# Substitutions in an antibody Fv against a SnoaL-like protein

The starting design is an antibody Fv, a pair of heavy and light variable domains, modelled against a SnoaL-like protein.

Target sequence: MKQFLFYLMTLAFMTTTNLKAQNHTFENDAKTIDALMKASYEVVSGEKNAKRQWERDNYLHHPKAVYSYFDKKKQEQVTMTLPEFHKETDDMVFNTAFYESEINREVRIFGNIAHVWSTYQTKLEKDGKVARRGINSIQLIFEHNRWYIISWTFSGETDKNIIPKTFDRN

Starting design: VH: QVQLVQSGAEVKKPGASVKVSCKAFGYSLEDFIIHWVRQAPGQGLEWVGWIEPGGGYTRYAQKFQGRVTMTRDTSISTAYMELSRLRSDDTAVYYCARADGDFSPMRLAYWGQGTMVTVSS VL: DIQMTQSPSSVSASVGDRVTIACQASQSIRTWLNWYQQRPGKAPQLLIYKASNLESGVPSRFSGSGSGTDFTLTINSLQPEDFATYYCQQAADFRTTFGGGTKLEIK

Predicted structure:
């Protein structure tokens, strides 16, 4: 009786551990900054109506991560959580083909912190013309033997704010 | 204040072309997708297509493919729709409409006043 | 393309009435459905986006519901300015499409 109850409790814990281990299928994405940045662009890219990899994206981020950008409709800076940002962008990334990729990166690392200055481009067809460019400014922290995104801010290139040559594709 | 101001009414003969303009005020034209939607007299709304003004990407409704061209000139904040080989059933009010925001391309929040295009013999 | 069917094509009602307008998609569009109001002689105006969210400035007597293929616009306590034509639009595909419209007339 007691030995059987022990095995049932062990099985329940192993089942719970297996569900949590599914989250560990992404662990290689956060071991290096290079892998983290590649994963970050992959999770948002795809054909129209393709599911984006929001669960993978959640793994890349610290639970308290914030997104911030200038909302062109509201004409003000906005700050939100990752789940709020996913909801805000869902129409764009689901209803159209959306391909975002990095064209330049600068990384600064000191101890358990890093900053990534990542220049991006967006296409609405896999091998199409560049629709938009901009810069992602990303703060990372190292903890639990992995990197976390703690802050992601971005600004788009405009006619009056052109990406400097030093941050452009070389 | 976001505003879209369209060119004036046009009267055309069958087989001709028409080019309707849509001038944007209160924002940068390149920031948001512009849709074109038409409405024949007494009829419903019919989507014609959209243009993404940054990269110049266009998507057209299948029935207009090969007859419609959407362009833009960001230096004068103006989007264009050209419809060729006009038929009498192309008689309609043509609206331009701007997407609500960067991340809501199919949500048509801002509309021009409309341009009546009449095709008659 | 995704076909959008509205019903009824017209409805007569009095000020103060409650009206419902139906919209059906030919395939699941999840919640990517928008509603527009067009007053006579005017351009359309966005009322509701993503099935149930009111656009800023839209009176609370308007509401939307539904998901998948079946959607409803409800107007509680009709006002004189609500007599207009209403259109649904699927926003699930880049080739967006509109329903045929529902004309709401004064009784």
């Amino acid at each position: 009786m007691k030995q059987f109850l022990f095995y049932l409790m062990t099985l329940a814990f192993m089942t719970t551990t297996n569900l949590k281990a599914q989250n560990h299928t992404f662990e290689n994405d956060a071991k290096t900054i290079d892998a983290l940045m590649k994963a970050s662009y992959e999770v948002v890219s795809g054909e129209k109506n393709a599911k984006r990899q929001w669960e993978r994206d959640n793994y890349l981020h610290h639970p308290k991560a914030v997104y911030s950008y200038f909302d062109k409709k509201k004409q003000e800076q906005v700050t939100m959580t990752l789940p709020e940002f996913h909801k805000e962008t869902d129409d764009m990334v689901f209803n159209t083909a959306f391909y975002e990729s990095e064209i330049n990166r600068e990384v600064r690392i000191f101890g358990n912190i890093a900053h990534v200055w990542s220049t991006y481009q967006t296409k609405l067809e896999k091998d199409g013309k560049v629709a938009r460019r901009g810069i992602n400014s990303i703060q990372l922290i190292f903890e639990h033997n992995r990197w976390y995104i703690i802050s992601w801010t971005f600004s788009g290139e405009t006619d009056k704010n052109i990406i400097p040559k030093t941050f452009d594709r070389n | 204040q976001v505003q879209l101001v369209q060119s004036g009414a046009e009267v055309k003969k069958p087989g001709a072309s028409v080019k309707v303009s849509c001038k944007a005020f209160g924002y940068s034209l390149e920031d948001f997708i512009i849709h074109w939607v038409r409405q024949a007299p007494g009829q419903g709304l019919e989507w014609v297509g959209w243009i993404e003004p940054g990269g110049g990407y266009t998507r057209y409704a299948q029935k207009f493919q090969g007859r419609v061209t959407m362009t833009r000139d960001t230096s004068i904040s103006t989007a264009y729709m050209e419809l060729s080989r006009l038929r009498s059933d192309d008689t309609a009010v043509y609206y331009c409409a701007r997407a609500d925001g960067d991340f809501s391309p199919m949500r048509l929040a801002y509309w021009g006043q409309g341009t009546m295009v009449t095709v008659s013999s | 393309d995704i076909q959008m069917t509205q019903s009824p094509s017209s409805v007569s009602a009095s000020v103060g009435d409650r009206v419902t307008i139906a919209c059906q998609a030919s395939q699941s569009i999840r919640t990517w459905l928008n509603w527009y109001q067009q007053r006579p002689g005017k351009a359309p105006q966005l009322l509701i986006y993503k099935a149930s969210n009111l656009e800023s400035g839209v009176p609370s007597r308007f509401s939307g519901s539904g998901s998948g293929t079946d959607f409803t616009l409800t107007i509680n306590s009709l006002q004189p300015e609500d007599f207009a034509t209403y259109y649904c639009q699927q926003a699930a595909d880049f080739r967006t499409t509109f329903g045929g419209g529902t004309k709401l007339e004064i009784k």

Structures and binding changes alike come from computer prediction, and none is measured. Numbering runs sequentially along each chain, and residues labelled heavy or light belong to the binder.

CDR-H3 sets heavy F103 against target Y69 and the helix carrying E88, T89 and M92. Heavy R107 and light K50 form salt bridges with target D91 on that helix. CDR-H2 lies along target L124 to A131, while CDR-L1 meets target F94 and N95. Each variant is compared with the template, the best design so far.

## Heavy F103->I

Heavy F103 packs against target Y69, F85, E88, T89 and M92, and shares a backbone hydrogen bond with M92. Isoleucine at this position is predicted to strongly disfavor binding.

The variant has no reliable placement on the target, so its contacts cannot be read. A branched aliphatic group probably cannot replace the broad face of the ring. The starting design remains the template.

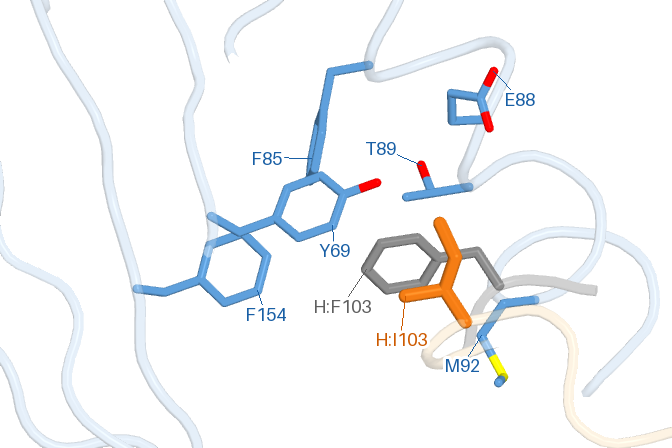
Heavy F103->I, with the old side chain gray, the new one orange, and target residues including Y69, F85 and M92 blue. Throughout, dashed lines are the polar contacts of just the one model drawn; only those that persist from model to model count as bonds in the text.

## Heavy D102->Q

Heavy D102, in CDR-H3, only grazes target K72 and M92. All told, the glutamine variant is predicted to bind more strongly.

Heavy Q102 hydrogen-bonds to the backbone of target F70 and K72 and rests against K72. Glutamine is longer than aspartate and can donate hydrogen bonds as well as accept them, which likely suits this stretch of main chain. CDR-H2 also adjusts: heavy G54 gains a backbone hydrogen bond with target D159, and heavy Y57 trades packing against target L124 and K129 for R132. This variant becomes the template.

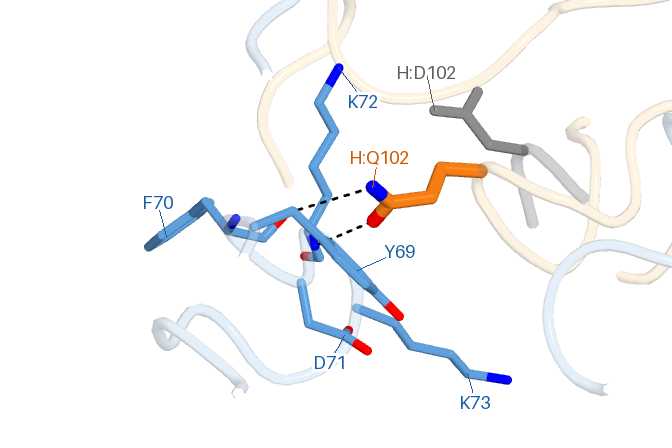
Heavy D102->Q beside target Y69 through K73.

## Heavy F103->V

In the new template, heavy F103 sits among target Y69, E88, T89, M92 and F154. With valine in place, predicted binding falls sharply.

No dependable complex emerges. Valine is smaller still than isoleucine, and the result again suggests that hydrophobicity alone is not enough here. The template keeps phenylalanine.

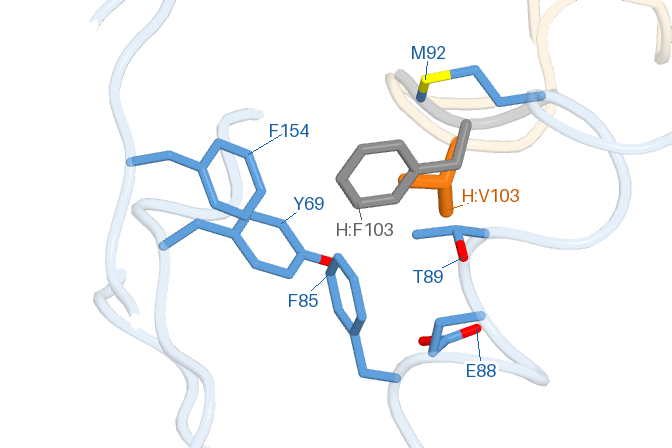
Heavy F103->V with target Y69, T89, M92 and F154.

## Heavy Q102->Y

Heavy Q102 holds the backbone of target F70 and K72. According to the structural model, tyrosine greatly decreases binding.

The binding mode becomes uncertain. A bulky, rigid ring probably cannot reproduce the hydrogen bonds of the amide, and glutamine stays.

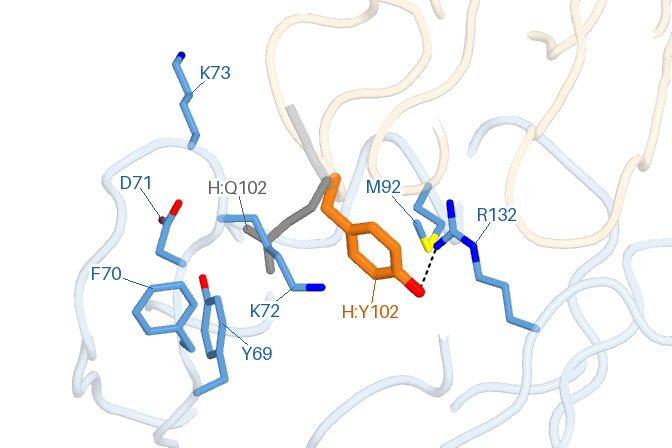
Heavy Q102->Y near target F70, K72, M92 and R132.

## Light F94->Y

Light F94, in CDR-L3, lies against target L124 and E125 in the template. In predicted binding, the tyrosine variant is essentially unchanged.

The ring now meets target T96. Light W32 loses a hydrogen bond to target N95, and light K50 its salt bridge with target D91. The contacts do not explain why these losses cost so little. The substitution is not kept.

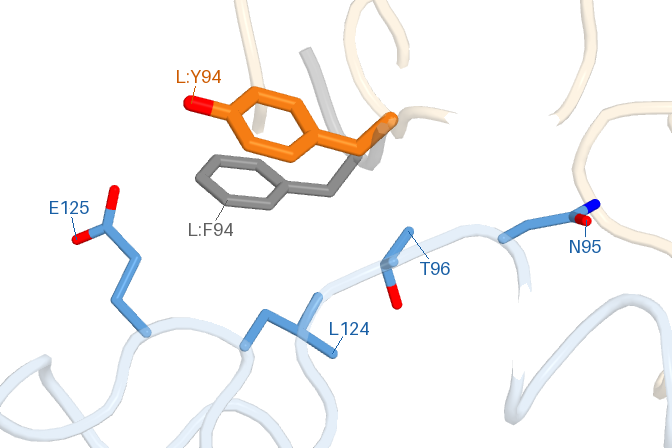
Light F94->Y with target N95, T96, L124 and E125.

## Heavy Q102->K

Lysine replaces the heavy Q102 amide, which bonds to the main chain of target F70 and K72. This substitution is predicted to disfavor binding heavily.

The model cannot place the variant with confidence. Lysine has the reach but lacks the amide, and its charge may be unwelcome beside target K72 and K73. Taken with aspartate and tyrosine, it suggests a preference for a slender, neutral, polar side chain. The template stands.

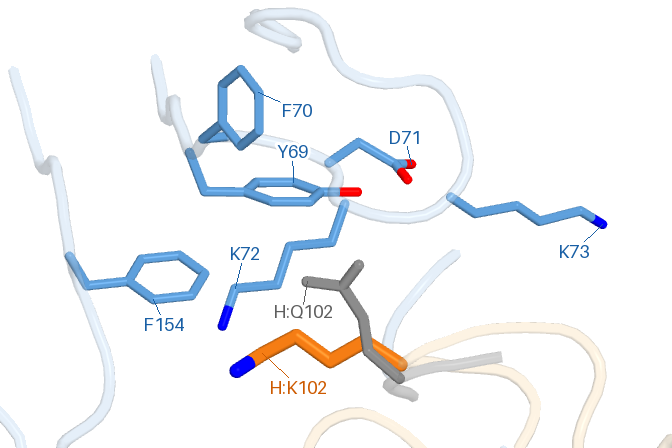
Heavy Q102->K near target F70, K72 and K73.

## Heavy Y110->L

Heavy Y110, at the end of CDR-H3, just brushes target K73. Overall, the leucine variant is expected to bind about as well as the template.

Leucine makes no lasting target contact, although heavy D31 gains a salt bridge with target K72 and heavy R59 packs against target E125. The position appears peripheral, and tyrosine is retained.

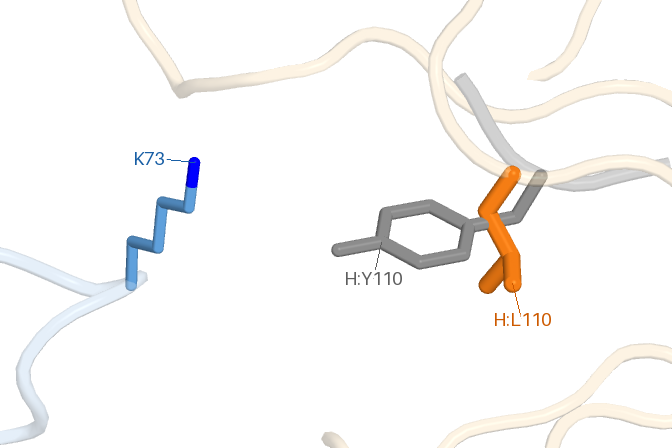
Heavy Y110->L with target K73.

## Heavy F103->R

The heavy F103 ring contacts target Y69, E88, T89, M92 and F154. With arginine in its place, computed binding drops steeply.

There is no trustworthy structure to inspect. Burying a charge among largely nonpolar neighbors is probably costly, even with target E88 nearby. Phenylalanine stays.

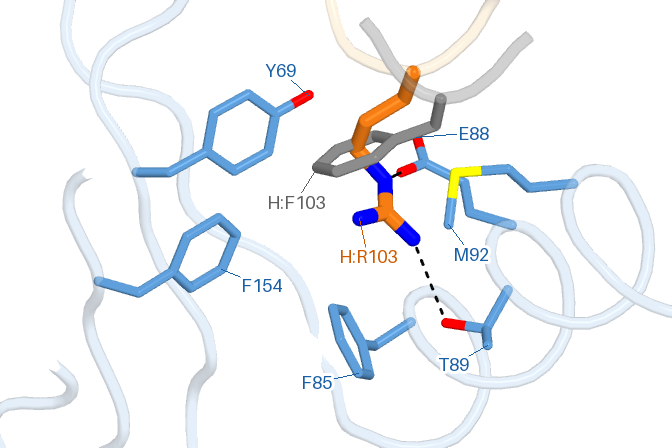
Heavy F103->R among target Y69, E88, M92 and F154.

## Heavy S104->R

Heavy S104, in CDR-H3, makes only slight contact with target D91. In the model, arginine decreases binding.

Heavy R104 hydrogen-bonds to the backbone of target D91, M92 and F94 and packs against F94. However, the Fv shifts, and heavy Q102 loses its hold on target F70 and K72. The new contacts apparently do not repay that loss, so it is worth checking what a substitution displaces as well as what it adds. The template keeps serine.

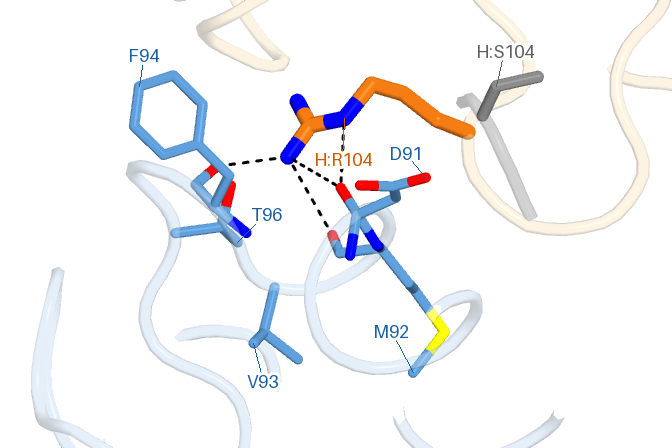
Heavy S104->R beside target D91, M92 and F94.

## Heavy R107->Y

Heavy R107, in CDR-H3, forms a salt bridge with target D91. Binding-wise, the tyrosine variant is predicted to be about the same.

Tyrosine hydrogen-bonds to target D91, and light W32 moves its hydrogen bond from target N95 to D91. Neutral donors seem able to stand in for the charge pair. The template is unchanged.

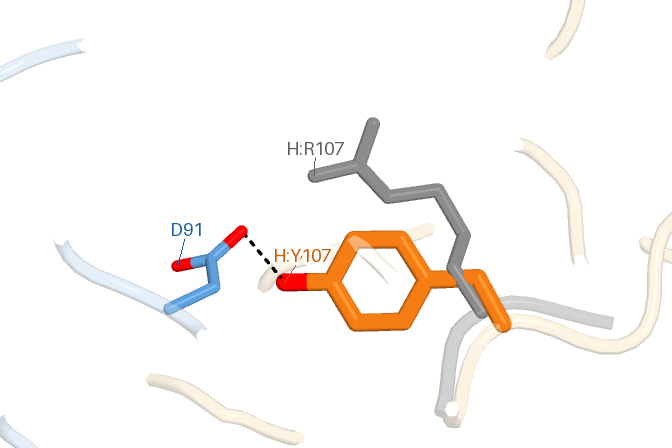
Heavy R107->Y with target D91.

## Light W32->S

Light W32, in CDR-L1, covers target D90, D91 and N95 and hydrogen-bonds to N95. Serine in this part of the binding region is predicted to favor binding.

Light S32 scarcely reaches target N95, so the contacts do not explain the gain. One possibility is that the large indole crowds this polar helix surface. This variant becomes the template, carrying heavy Q102 with it.

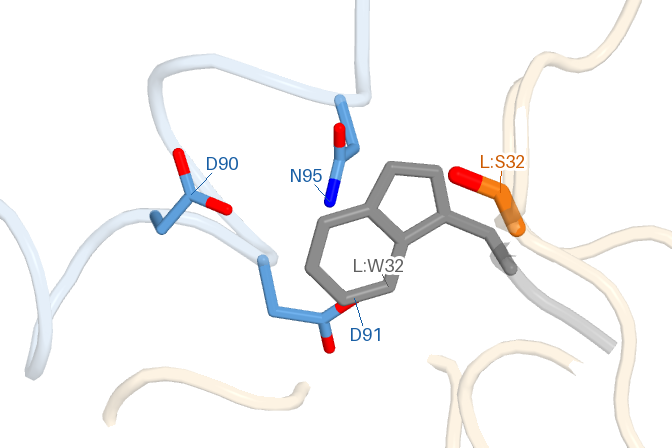
Light W32->S beside target D90, D91 and N95.

## Light D93->P

Light D93, in CDR-L3, forms a salt bridge with target K48. All told, the proline variant is predicted to bind far more weakly.

Proline finds no stable partner, and light I2 also loses contact with target K48. A new hydrogen bond from light S32 to target N95 does not make up the difference. The lost charge pair is a likely cause, though proline may also distort the loop. Aspartate stays.

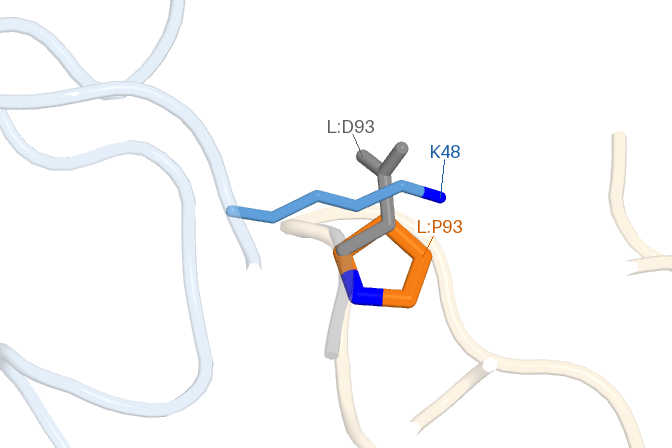
Light D93->P with target K48.

## Heavy G55->N

Heavy G55, in CDR-H2, skims target E157, T158 and D159. With asparagine in place, predicted binding rises markedly.

Heavy N55 hydrogen-bonds to the backbone of target A131, and heavy E52 gains a salt bridge with target R132. As at heavy Q102, an amide-bearing residue finds the target's main chain, perhaps steadying the loop for the nearby charge pair. This variant becomes the template.

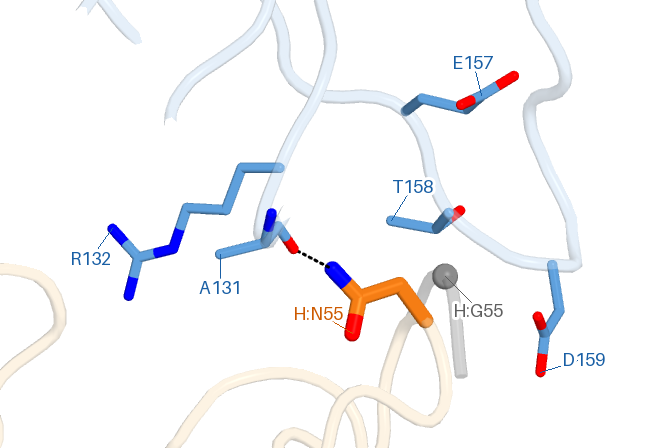
Heavy G55->N with target A131, R132 and E157 through D159.

## Light I29->S

Light I29, in CDR-L1, has marginal contact with target N49. According to the model, serine leaves binding largely unaffected.

Serine touches target N49 just as faintly, which suggests that neither side chain contributes much to the interface. The substitution is not carried forward.

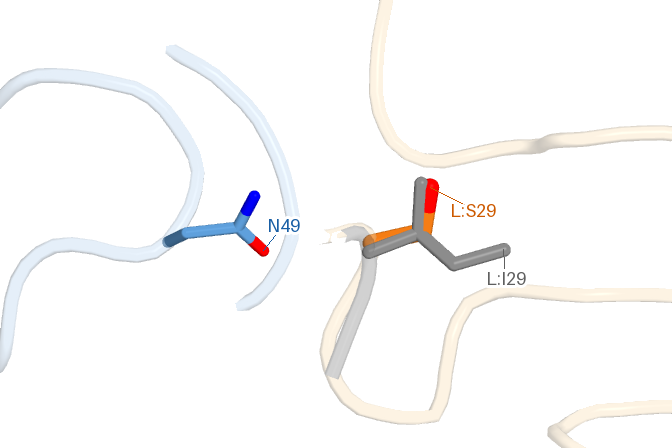
Light I29->S near target N49.

## Light A92->L

Light A92, in CDR-L3, sits at the fringe of target K48, N95 and T96. In modelled binding, the leucine variant is effectively unchanged.

Leucine packs against target K48, N49 and N95, and light R30 gains a hydrogen bond to target N49. Hydrophobic bulk may earn little against such polar neighbors. The template keeps alanine.

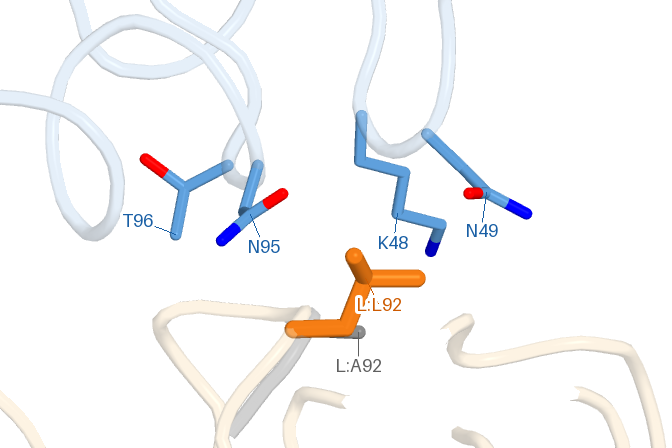
Light A92->L with target K48, N49, N95 and T96.

## The resulting design

The best design combines heavy D102->Q, light W32->S and heavy G55->N. It is predicted to bind far better than the start, with a confidently modelled interface.

Final design: VH: QVQLVQSGAEVKKPGASVKVSCKAFGYSLEDFIIHWVRQAPGQGLEWVGWIEPGNGYTRYAQKFQGRVTMTRDTSISTAYMELSRLRSDDTAVYYCARADGQFSPMRLAYWGQGTMVTVSS VL: DIQMTQSPSSVSASVGDRVTIACQASQSIRTSLNWYQQRPGKAPQLLIYKASNLESGVPSRFSGSGSGTDFTLTINSLQPEDFATYYCQQAADFRTTFGGGTKLEIK

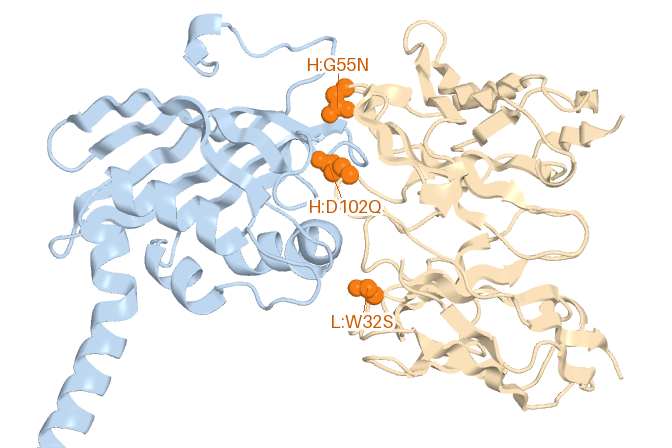
The final complex, with the target pale blue, the binder pale orange, and side chains that differ from the start as orange spheres.

## What this target wants from a binder

The predictions favor phenylalanine at heavy 103, seated among target Y69, M92 and F154. They also favor neutral amides where the target's backbone is within reach: glutamine at heavy 102 for target F70 and K72, and asparagine at heavy 55 for target A131.

On the light chain, they prefer aspartate to proline at 93, opposite target K48, and a small serine to tryptophan at 32. Target D91 accepts either arginine or tyrosine at heavy 107. The substitutions tried at heavy 110 and light 29, 92 and 94 make little predicted difference.

The predictions argue against branched aliphatic or charged replacements at heavy 103, aromatic or charged residues at heavy 102, and a long arginine at heavy 104, whose added contacts come with the loss of heavy Q102's hydrogen bonds to the target backbone.